# Mutations in an antibody Fv against a bacterial HugZ family protein

Target, a bacterial HugZ family protein: MENTVAKTDTGDDFSSVQSQLAGLLSSRQSLVFSTCDAQGLSELGVAPFVYDEGDFAVLLSNLAPHTQHLLHSPHIQVMLLEDEAETRQPYARVRMSVSCAAQRLARSEARSDAVFELMQARFGSIVPLLRDLDDFHVFILTPKYGRFIAGFGKAYRLEGVSVVEHLRG

Starting Fv: VH: QVQLQESGPGLVKPSQTLSLTCTVSAYSIDILDAWNWIRQHPGKGLEWIGYIINRGKTRYNPSLKSRVTISRDTSKNQFSLKLSSVTAADTAVYYCARFTPQLLFASWGQGTTLTVSS VL: DIQMTQSPSSLSASVGDRVTITCRASQNINNFVAWYQQKPGKVPKPLIYSSSNLQSGVPSRFSGSGSGTDFTLTISSLQPEDVATYFCHQTYSLPFTFGAGTKLELK

Co-folded model of the target and the binder:
């Protein structure tokens, strides 16, 4: 009786799946993203990232088309996925897809400085070089909702990056 | 093939300003790479002086920053070093070098010896 | 400023020997190390970038390894043309800093 107090009535314990998602987050250096223009035409991109304070952070050039989309429509889809060489079954490739709200940080903001420091720790001296290019800005991508595929038959709904429901059909 | 070539005087008197120019061929300096000056004192290791990037932004070694100016002339595809108030301690071989996004000095000039002597 | 402490300062080895040169960074610099070979009177030549990636045109007897603070350059079978001074370079942050060099000589 006491053991059911900490678990759902479905019997699901998401701690193992949540750990798998955390492993994916910590092991990936870049994310795939999608933006749309006002006409609904999509643009895909790839960006190196850090995960900080519950947000993805990326450096994007204001000159890039996908960055211009975000200035008009601050919604972005983000995907992380395992390497294809490590995938046993392509239909069950481990991956996370989340809808995010995007926010550009001003270069003078303290959080912008903090993100640049995290990026440099991860990617080295290319980061100060990009920072000097004036058109690069930190974009904060805040996860809202999504899906996590942890393997065959293991699809889960996310709120933010938290596993909240097993999707059985 | 990217080629870098230093030019300037071989001898400078104390307290004067050293001026060196690097001419880059077969590659535009108006691209993302960083364009560096590096020196090597007699019998010693390498010391990074500073760089300039394609937008004209510069970064200098803090140990030299009060005396160093790096500039570029994109119409001549050149970048230059000025080091003021030189002393005998500034005697070295001076290299220009290209630092690439792969994070290495991929291309070097042949080097030019500068001697500071009375 | 990140100090790069290189050892040994010099060494002698015979043709065919395995040679190992080390660098230690004063802080964690991930894998952001490059290695250069410099022969007397010559410019440095890049050998390795990002700790372990072999630069194009460099013989496969050269390899690099390490992460964090400790890094190695290895020559699996020393050749006469490998007589040179070798430098490590941290590519993590500015100012760029170099190891003091290792002078490699034939016995």
């Amino acid at each position: 009786m006491e053991n059911t107090v900490a678990k759902t009535d479905t019997g699901d314990d998401f701690s193992s799946v949540q750990s798998q998602l955390a492993g994916l987050l910590s092991s990936r250096q870049s994310l795939v993203f999608s933006t749309c223009d006002a006409q609904g035409l999509s643009e895909l991109g790839v960006a190196p990232f850090v995960y900080d304070e519950g947000d993805f952070a990326v450096l994007l050039s204001n000159l890039a088309p996908h960055t211009q989309h975000l200035l008009h429509s601050p919604h972005i889809q983000v995907m992380l996925l395992e390497d294809e060489a490590e995938t046993r079954q392509p239909y069950a490739r481990v991956r996370m897809s989340v809808s995010c709200a995007a926010q550009r940080l001003a270069r003078s903001e303290a959080r912008s400085d903090a993100v640049f420091e995290l990026m440099q720790a991860r990617f080295g001296s290319i980061v100060p070089l990009l920072r000097d290019l004036d058109d690069f800005h930190v974009f904060i991508l805040t996860p809202k909702y999504g899906r996590f595929i942890a393997g065959f038959g293991k699809a889960y709904r996310l709120e933010g990056v938290s596993v909240v429901e097993h999707l059985r059909g | 093939q990217v080629q870098l070539q230093e030019s300037g005087p071989g001898l400078v008197k104390p307290s004067q300003t050293l001026s060196l120019t690097c001419t880059v061929s077969a590659y535009s300096i108006d691209i993302l790479d960083a364009w560096n000056w590096i020196r090597q004192h007699p019998g010693k290791g390498l010391e990074w002086i500073g760089y300039i990037i394609n937008r004209g932004k510069t970064r200098y070694n803090p140990s030299l920053k009060s005396r160093v100016t790096i500039s570029r002339d994109t119409s001549k595809n050149q970048f230059s070093l000025k080091l003021s108030s030189v002393t005998a301690a500034d005697t070295a071989v001076y290299y220009c070098a290209r630092f690439t996004p792969q994070l290495l000095f991929a291309s070097w000039g042949q080097g030019t010896t500068l001697t500071v002597s009375s | 400023d990140i100090q790069m402490t290189q050892s040994p300062s010099s060494l002698s080895a015979s043709v065919g020997d395995r040679v190992t040169i080390t660098c230690r960074a004063s802080q964690n610099i991930n894998n952001f190390v490059a290695w250069y070979q410099q022969k007397p009177g010559k410019v440095p030549k890049p050998l390795i970038y990002s700790s372990s990636n072999l630069q194009s045109g460099v013989p496969s007897r050269f390899s690099g390894s390490g992460s964090g603070t400790d890094f190695t350059l290895t020559i699996s079978s020393l050749q006469p043309e490998d007589v040179a001074t070798y430098f490590c370079h941290q590519t993590y942050s500015l100012p760029f800093t170099f190891g003091a060099g290792t002078k490699l000589e034939l016995k």

The site is a mostly helical stretch of the target from Gln120 to Asp135. The light chain (LC) meets Ala121 to Ser125, while the heavy chain (HC) reaches the hydrophobic Ile126 and Leu133 and the acidic Asp132 and Asp135. Binder residues are labelled HC or LC, and unlabelled residues belong to the target. Numbering is sequential along each chain.

All structures and outcomes here are computed, not measured. Each step starts from, and is compared with, the best design so far.

## 1. HC Arg55 to Gln and HC Leu103 to Arg

This pair ranks far worse than the starting design and is dropped. HC Arg55 normally forms a salt bridge with Asp135 and a hydrogen bond to the Leu133 backbone, while HC Leu103 rests against Ile126. The variant cannot be placed reliably. Either losing a charge pair or putting a charge beside a hydrophobic residue could be responsible.

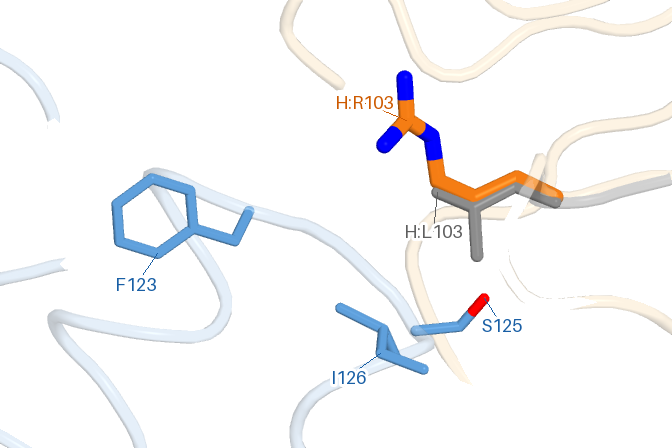
HC Leu103 to Arg, overlaid on the earlier pose near Phe123, Ser125 and Ile126, with the old side chain gray, the new one orange and target residues blue. These views use one predicted model apiece and draw its polar contacts as dashes; the text follows the consensus of the predictions, so the two can differ.

## 2. LC Asn31 to Lys and LC Ser93 to Ala

The variant is expected to be a stronger binder, and both mutations are carried forward. LC position 31 has no stable target contact with either side chain, and LC position 93 only grazes Gln120 and Ser125 before and after. The contacts do not explain the gain.

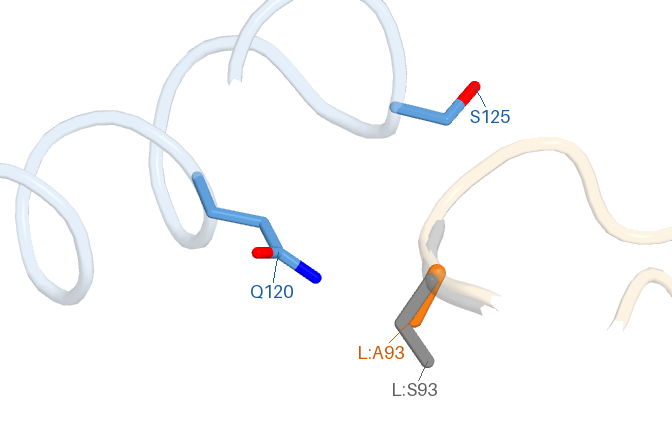
LC Ser93 to Ala beside Gln120 and Ser125.

## 3. HC Phe99 to Ile and HC Leu103 to Phe

These CDR-H3 mutations rank worse and are not kept. HC Phe103 reaches beyond Ile126 to Ser125 and Leu129, but HC position 99 loses its faint contact with Ser125, and LC Tyr92 stops packing against Gln120. The wider reach may not compensate for a disturbance around the loop.

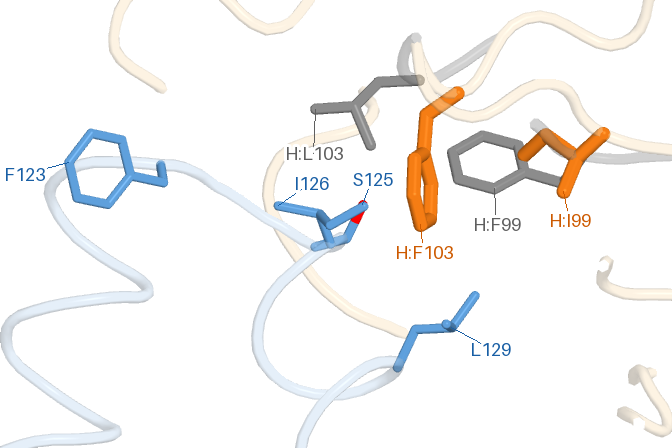
HC Leu103 to Phe and HC Phe99 to Ile near Ser125, Ile126 and Leu129.

## 4. LC Tyr92 to Arg and LC Phe96 to Ala

A weaker binder is expected, so the pair is dropped. LC Arg92 preserves the tyrosine's packing against Gln120 and Ala121 and its main-chain hydrogen bonds to Gln120 and Ser125. LC Ala96, however, no longer reaches Ser125. Losing that ring plausibly outweighs a new hydrogen bond from HC Tyr51 to Asp132 and new packing of HC Pro101 against Ile126.

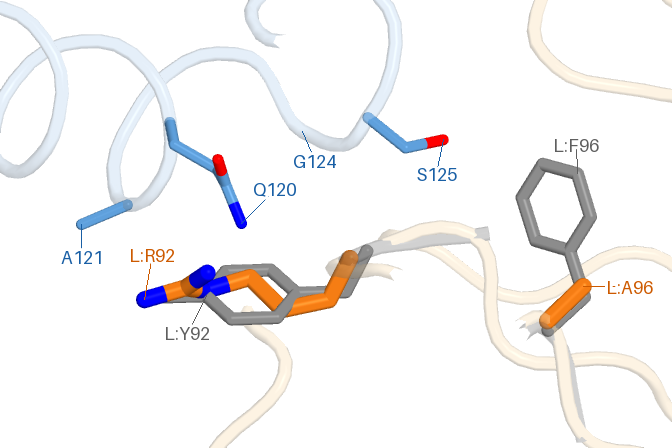
LC Tyr92 to Arg and LC Phe96 to Ala with Gln120, Ala121 and Ser125.

## 5. LC Asn30 to Asp

This single mutation ranks worse, and the asparagine stays. In the best design so far, LC Asn30 hydrogen-bonds to the backbone of Ala121 and Arg122, whereas aspartate merely brushes Arg122. A carboxylate cannot donate hydrogen bonds to backbone carbonyls, which probably explains the decline, even though HC Arg55 picks up a bond to the Leu133 backbone.

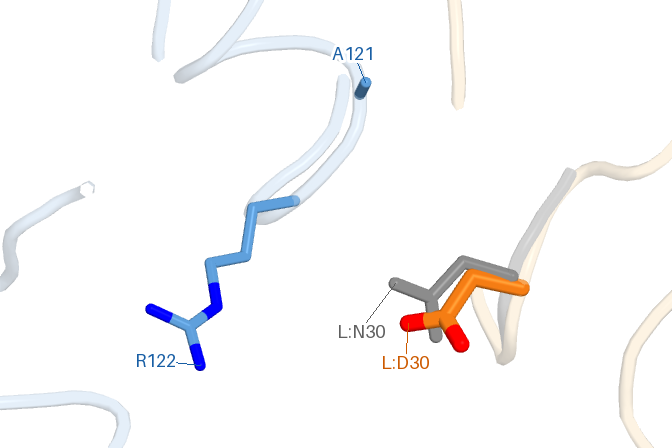
LC Asn30 to Asp beside Ala121 and Arg122.

## 6. LC Asn30 to Gln

Glutamine is also expected to give a weaker binder and is set aside. It loses the hydrogen bonds and only skims Ala121, suggesting that the amide's reach matters as well as its chemistry. LC Tyr92 also loses its packing against Gln120. New contacts of HC Ile53 with Leu129 and Leu133, and a salt bridge from HC Lys57 to Asp134, do not make up the difference.

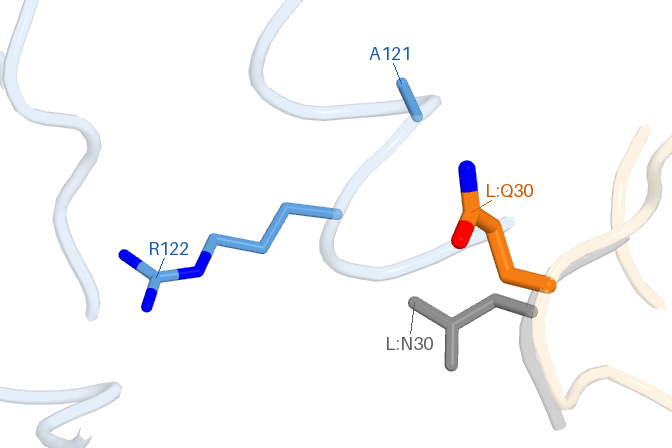
LC Asn30 to Gln beside Ala121 and Arg122.

## 7. HC Arg59 to Thr and LC Tyr92 to Leu

The variant ranks about the same and is not adopted. HC Thr59 replaces the salt bridge to Asp132 with a hydrogen bond. LC Leu92 keeps the main-chain bonds and the Ala121 contact but no longer packs against Gln120. Meanwhile, HC Ile53 meets Leu129, and HC Lys57 trades packing against Asp132 for a salt bridge with Asp134. Gains and losses may roughly cancel.

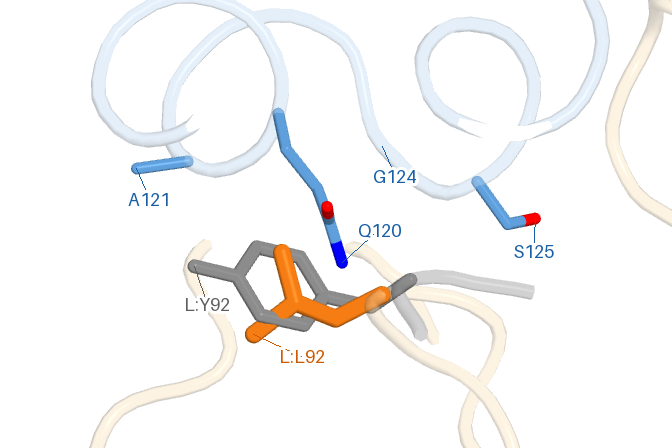
LC Tyr92 to Leu near Gln120, Ala121 and Ser125.

## 8. HC Leu103 to Phe and LC Tyr92 to Gln

This combination ranks far worse and is discarded. The original residues cover Ile126 and the Gln120 end of the site, respectively, but the variant's binding geometry is too uncertain to compare. HC Phe103 also appears in the decline at step 3, although neither step isolates it.

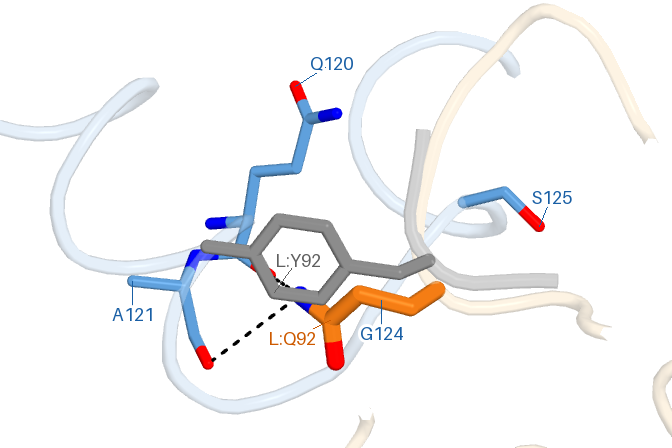
LC Tyr92 to Gln near Gln120, Ala121 and Ser125.

## 9. HC Phe99 to Ala and LC Asn30 to Glu

The result is expected to be a much weaker binder and is dropped. No dependable model of the complex emerges. Glutamate, like aspartate, cannot donate the hydrogen bonds made by LC Asn30. Removing the ring of HC Phe99, which lies at the edge of Ser125, may also leave a cavity within the Fv.

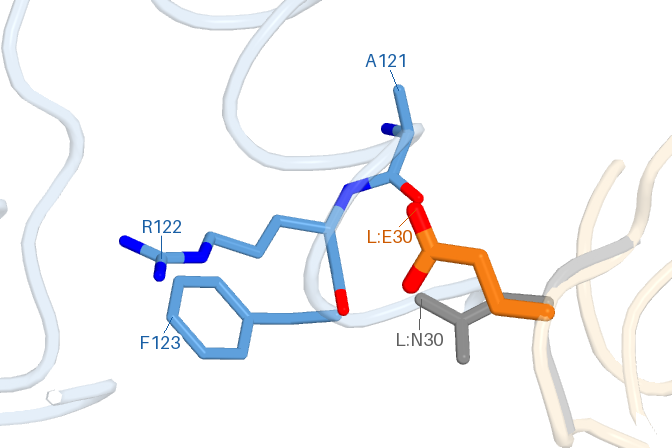
LC Asn30 to Glu, overlaid on the earlier pose near Ala121, Arg122 and Phe123.

## 10. HC Leu103 to Asn and LC Phe32 to His

The pair ranks worse and is not retained. HC Asn103 stays against Ile126 and adds hydrogen bonds to the backbone of Phe123 and Ile126. LC His32 bonds to the backbone of Ala121, Arg122 and Gly124, and keeps the packing against Phe123 and Gly124 but not Arg122. Elsewhere, HC packing grows at Ile126, Leu129 and Leu130, while LC Tyr92 loses packing against Gln120. The new bonds may not repay the cost of stripping water from polar side chains.

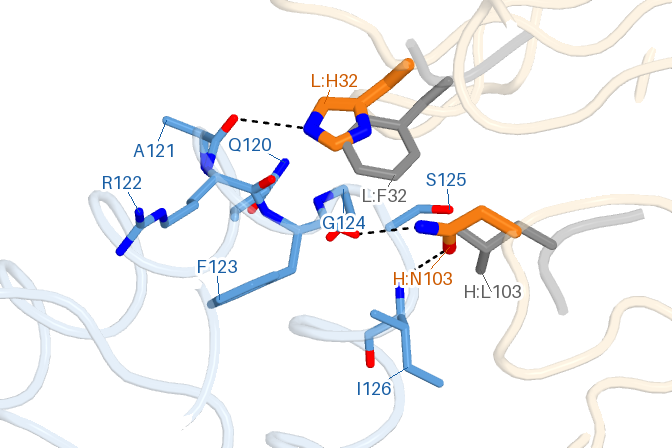
LC Phe32 to His and HC Leu103 to Asn along Gln120 to Ile126.

## 11. HC Asn54 to Gln and LC Tyr92 to Phe

This variant ranks better and becomes the best design so far. Neither position changes its contacts: HC Gln54 still grazes Leu133, and LC Phe92 keeps the tyrosine's interactions without the hydroxyl. However, HC Ile53 now packs against Leu129 and Leu133, and HC Lys57 forms a salt bridge with Asp134. Better seating of CDR-H2 may contribute, but neither mutation can be credited alone.

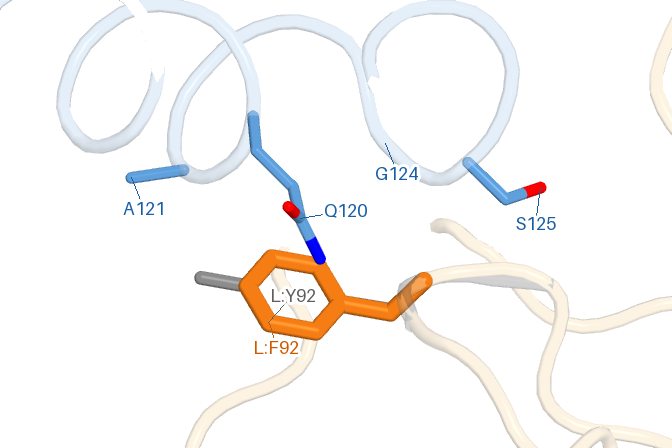
LC Tyr92 to Phe near Gln120, Ala121 and Ser125.

## 12. HC Arg59 to Lys and LC Phe96 to Ser

These mutations are expected to make a weaker binder and are left behind. HC Lys59 keeps the salt bridge to Asp132 but lacks the arginine's packing against it, and LC Ser96 loses contact with Ser125. As in step 4, shrinking LC Phe96 accompanies a decline, suggesting that the ring is useful.

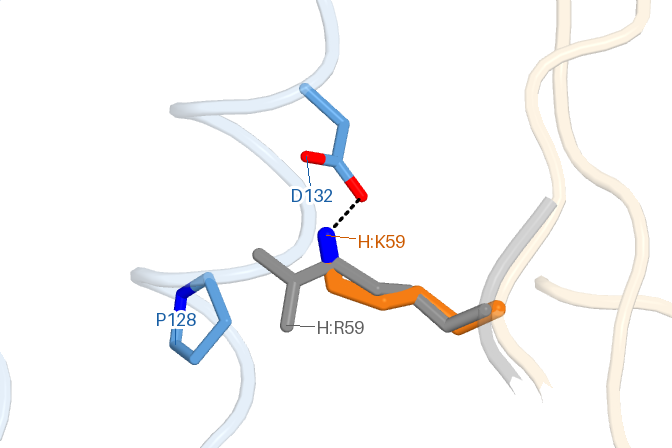
HC Arg59 to Lys beside Pro128 and Asp132.

## 13. HC Tyr51 to Lys and HC Lys57 to His

The design ranks far worse and is dropped. Beforehand, HC Tyr51 lightly touches Pro128, Leu129 and Asp132, and HC Lys57 pairs with Asp134. The new contacts cannot be assigned with confidence. A mostly neutral histidine would probably forfeit the salt bridge, and lysine may fit poorly in the tyrosine's place.

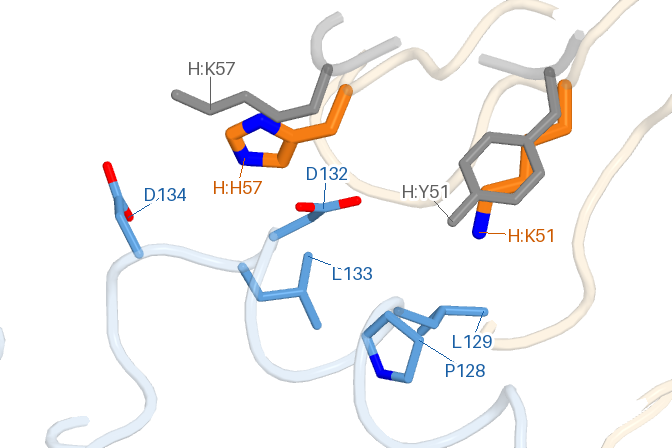
HC Lys57 to His and HC Tyr51 to Lys near Pro128, Leu129, Asp132 and Asp134.

## 14. HC Phe99 to Ile and LC Thr91 to Val

A much weaker binder is expected, and neither mutation is kept. LC Val91 retains the hydrogen bonds to Ser125, which come from its main chain, and HC Ile99 loses only a marginal contact with that serine. These changes do not explain so large a drop, which may instead reflect packing inside the Fv.

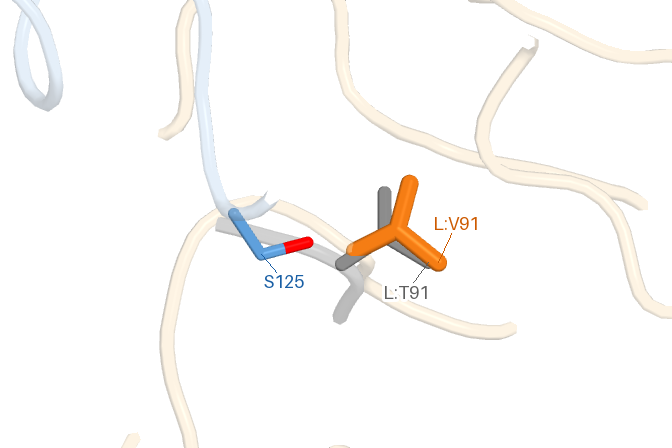
LC Thr91 to Val beside Ser125.

## 15. LC Phe32 to Ile and LC Phe92 to Trp

This pair ranks far worse and is discarded. The two phenylalanines together cover Gln120 to Gly124, and the variant finds no convincing placement. A branched side chain may cover this surface less well than a flat ring, or the larger indole may crowd it.

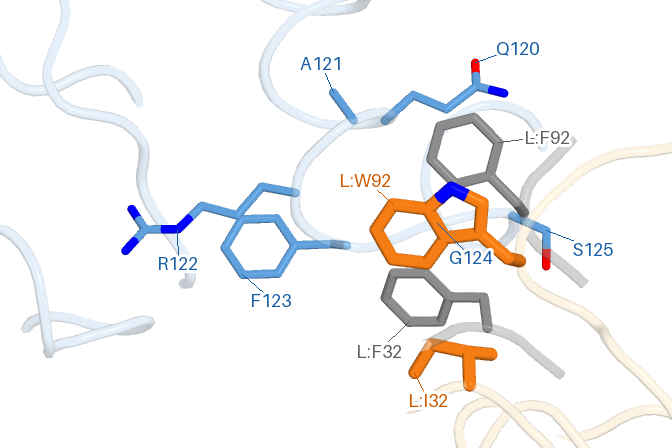
LC Phe92 to Trp and LC Phe32 to Ile along Gln120 to Ser125.

## 16. HC Leu32 to Phe and LC Ala93 to Pro

The variant is expected to be a far weaker binder and is not adopted. HC Leu32 normally lies against Leu129, while LC Ala93 skirts Gln120 and Ser125. With no reliable bound structure, the cause is uncertain. Phenylalanine could crowd the target helix, or proline could distort the neighbouring CDR-L3 backbone that bonds to Ser125.

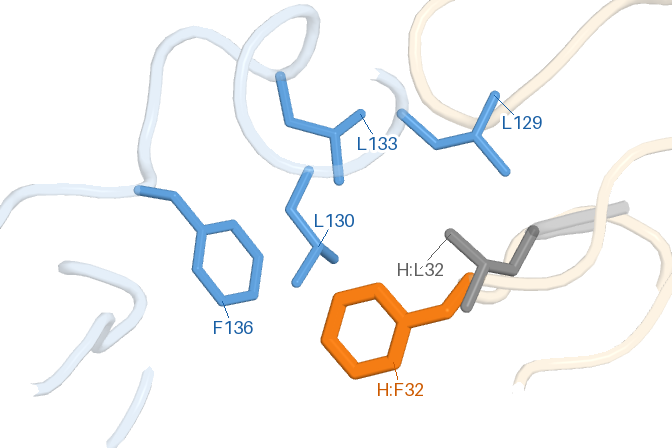
HC Leu32 to Phe near Leu129, Leu130, Leu133 and Phe136.

## 17. HC Ile53 to Leu

This mutation ranks better and is carried forward. Leucine packs against Leu129 and Leu133, as isoleucine does. Around it, HC Tyr51 gains a hydrogen bond to Asp132 and LC Leu94 meets Pro128, while HC Leu32 loses its packing against Leu129. Moving the side chain's branch point may let the Fv settle more favorably on the helix.

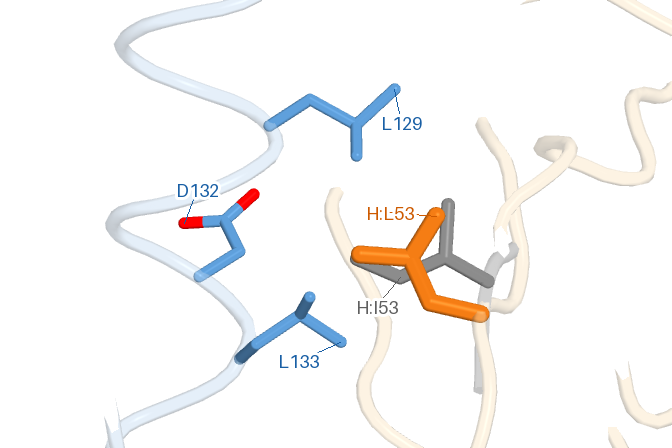
HC Ile53 to Leu beside Leu129, Asp132 and Leu133.

## Final design and what the target favors

The best design overall comes from step 17: VH: QVQLQESGPGLVKPSQTLSLTCTVSAYSIDILDAWNWIRQHPGKGLEWIGYILQRGKTRYNPSLKSRVTISRDTSKNQFSLKLSSVTAADTAVYYCARFTPQLLFASWGQGTTLTVSS VL: DIQMTQSPSSLSASVGDRVTITCRASQNINKFVAWYQQKPGKVPKPLIYSSSNLQSGVPSRFSGSGSGTDFTLTISSLQPEDVATYFCHQTFALPFTFGAGTKLELK

It carries HC Ile53 to Leu, HC Asn54 to Gln, LC Asn31 to Lys, LC Tyr92 to Phe and LC Ser93 to Ala. It ranks far better than the start, and its interface is predicted with confidence.

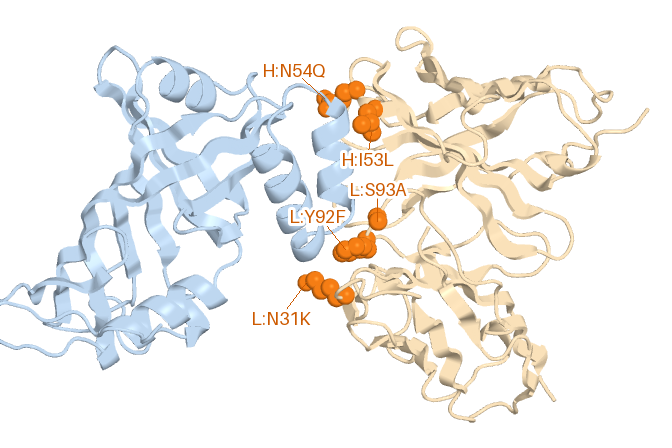
The final complex, with the target pale blue, the binder pale orange and side chains that differ from the start as orange spheres.

Along Gln120 to Ser125, the predictions favor precise hydrogen bonds flanked by aromatic packing. LC Asn30 offers a short amide to the target backbone, the main chains of LC Thr91 and LC Phe92 hold Ser125, and phenylalanines at LC positions 32, 92 and 96 cover the surface. LC position 92 keeps its main-chain bonds with several side chains.

In the hydrophobic middle, they favor leucines: HC Leu103 against Ile126, LC Leu94 against Pro128, and HC Leu53 against Leu129 and Leu133. At the acidic end they favor a basic CDR-H2, with HC Arg55, HC Lys57 and HC Arg59 pairing with Asp135, Asp134 and Asp132, respectively, and HC Tyr51 also bonding to Asp132.

The predictions disfavor an acidic or longer side chain at LC position 30. Less certainly, because the mutations come in pairs, they argue against replacing HC Phe99, HC Leu103 or LC Phe32, shrinking LC Phe96, or removing the charge at HC position 55 or 57. Extra contacts alone do not ensure stronger predicted binding, particularly when polar groups replace hydrophobic ones.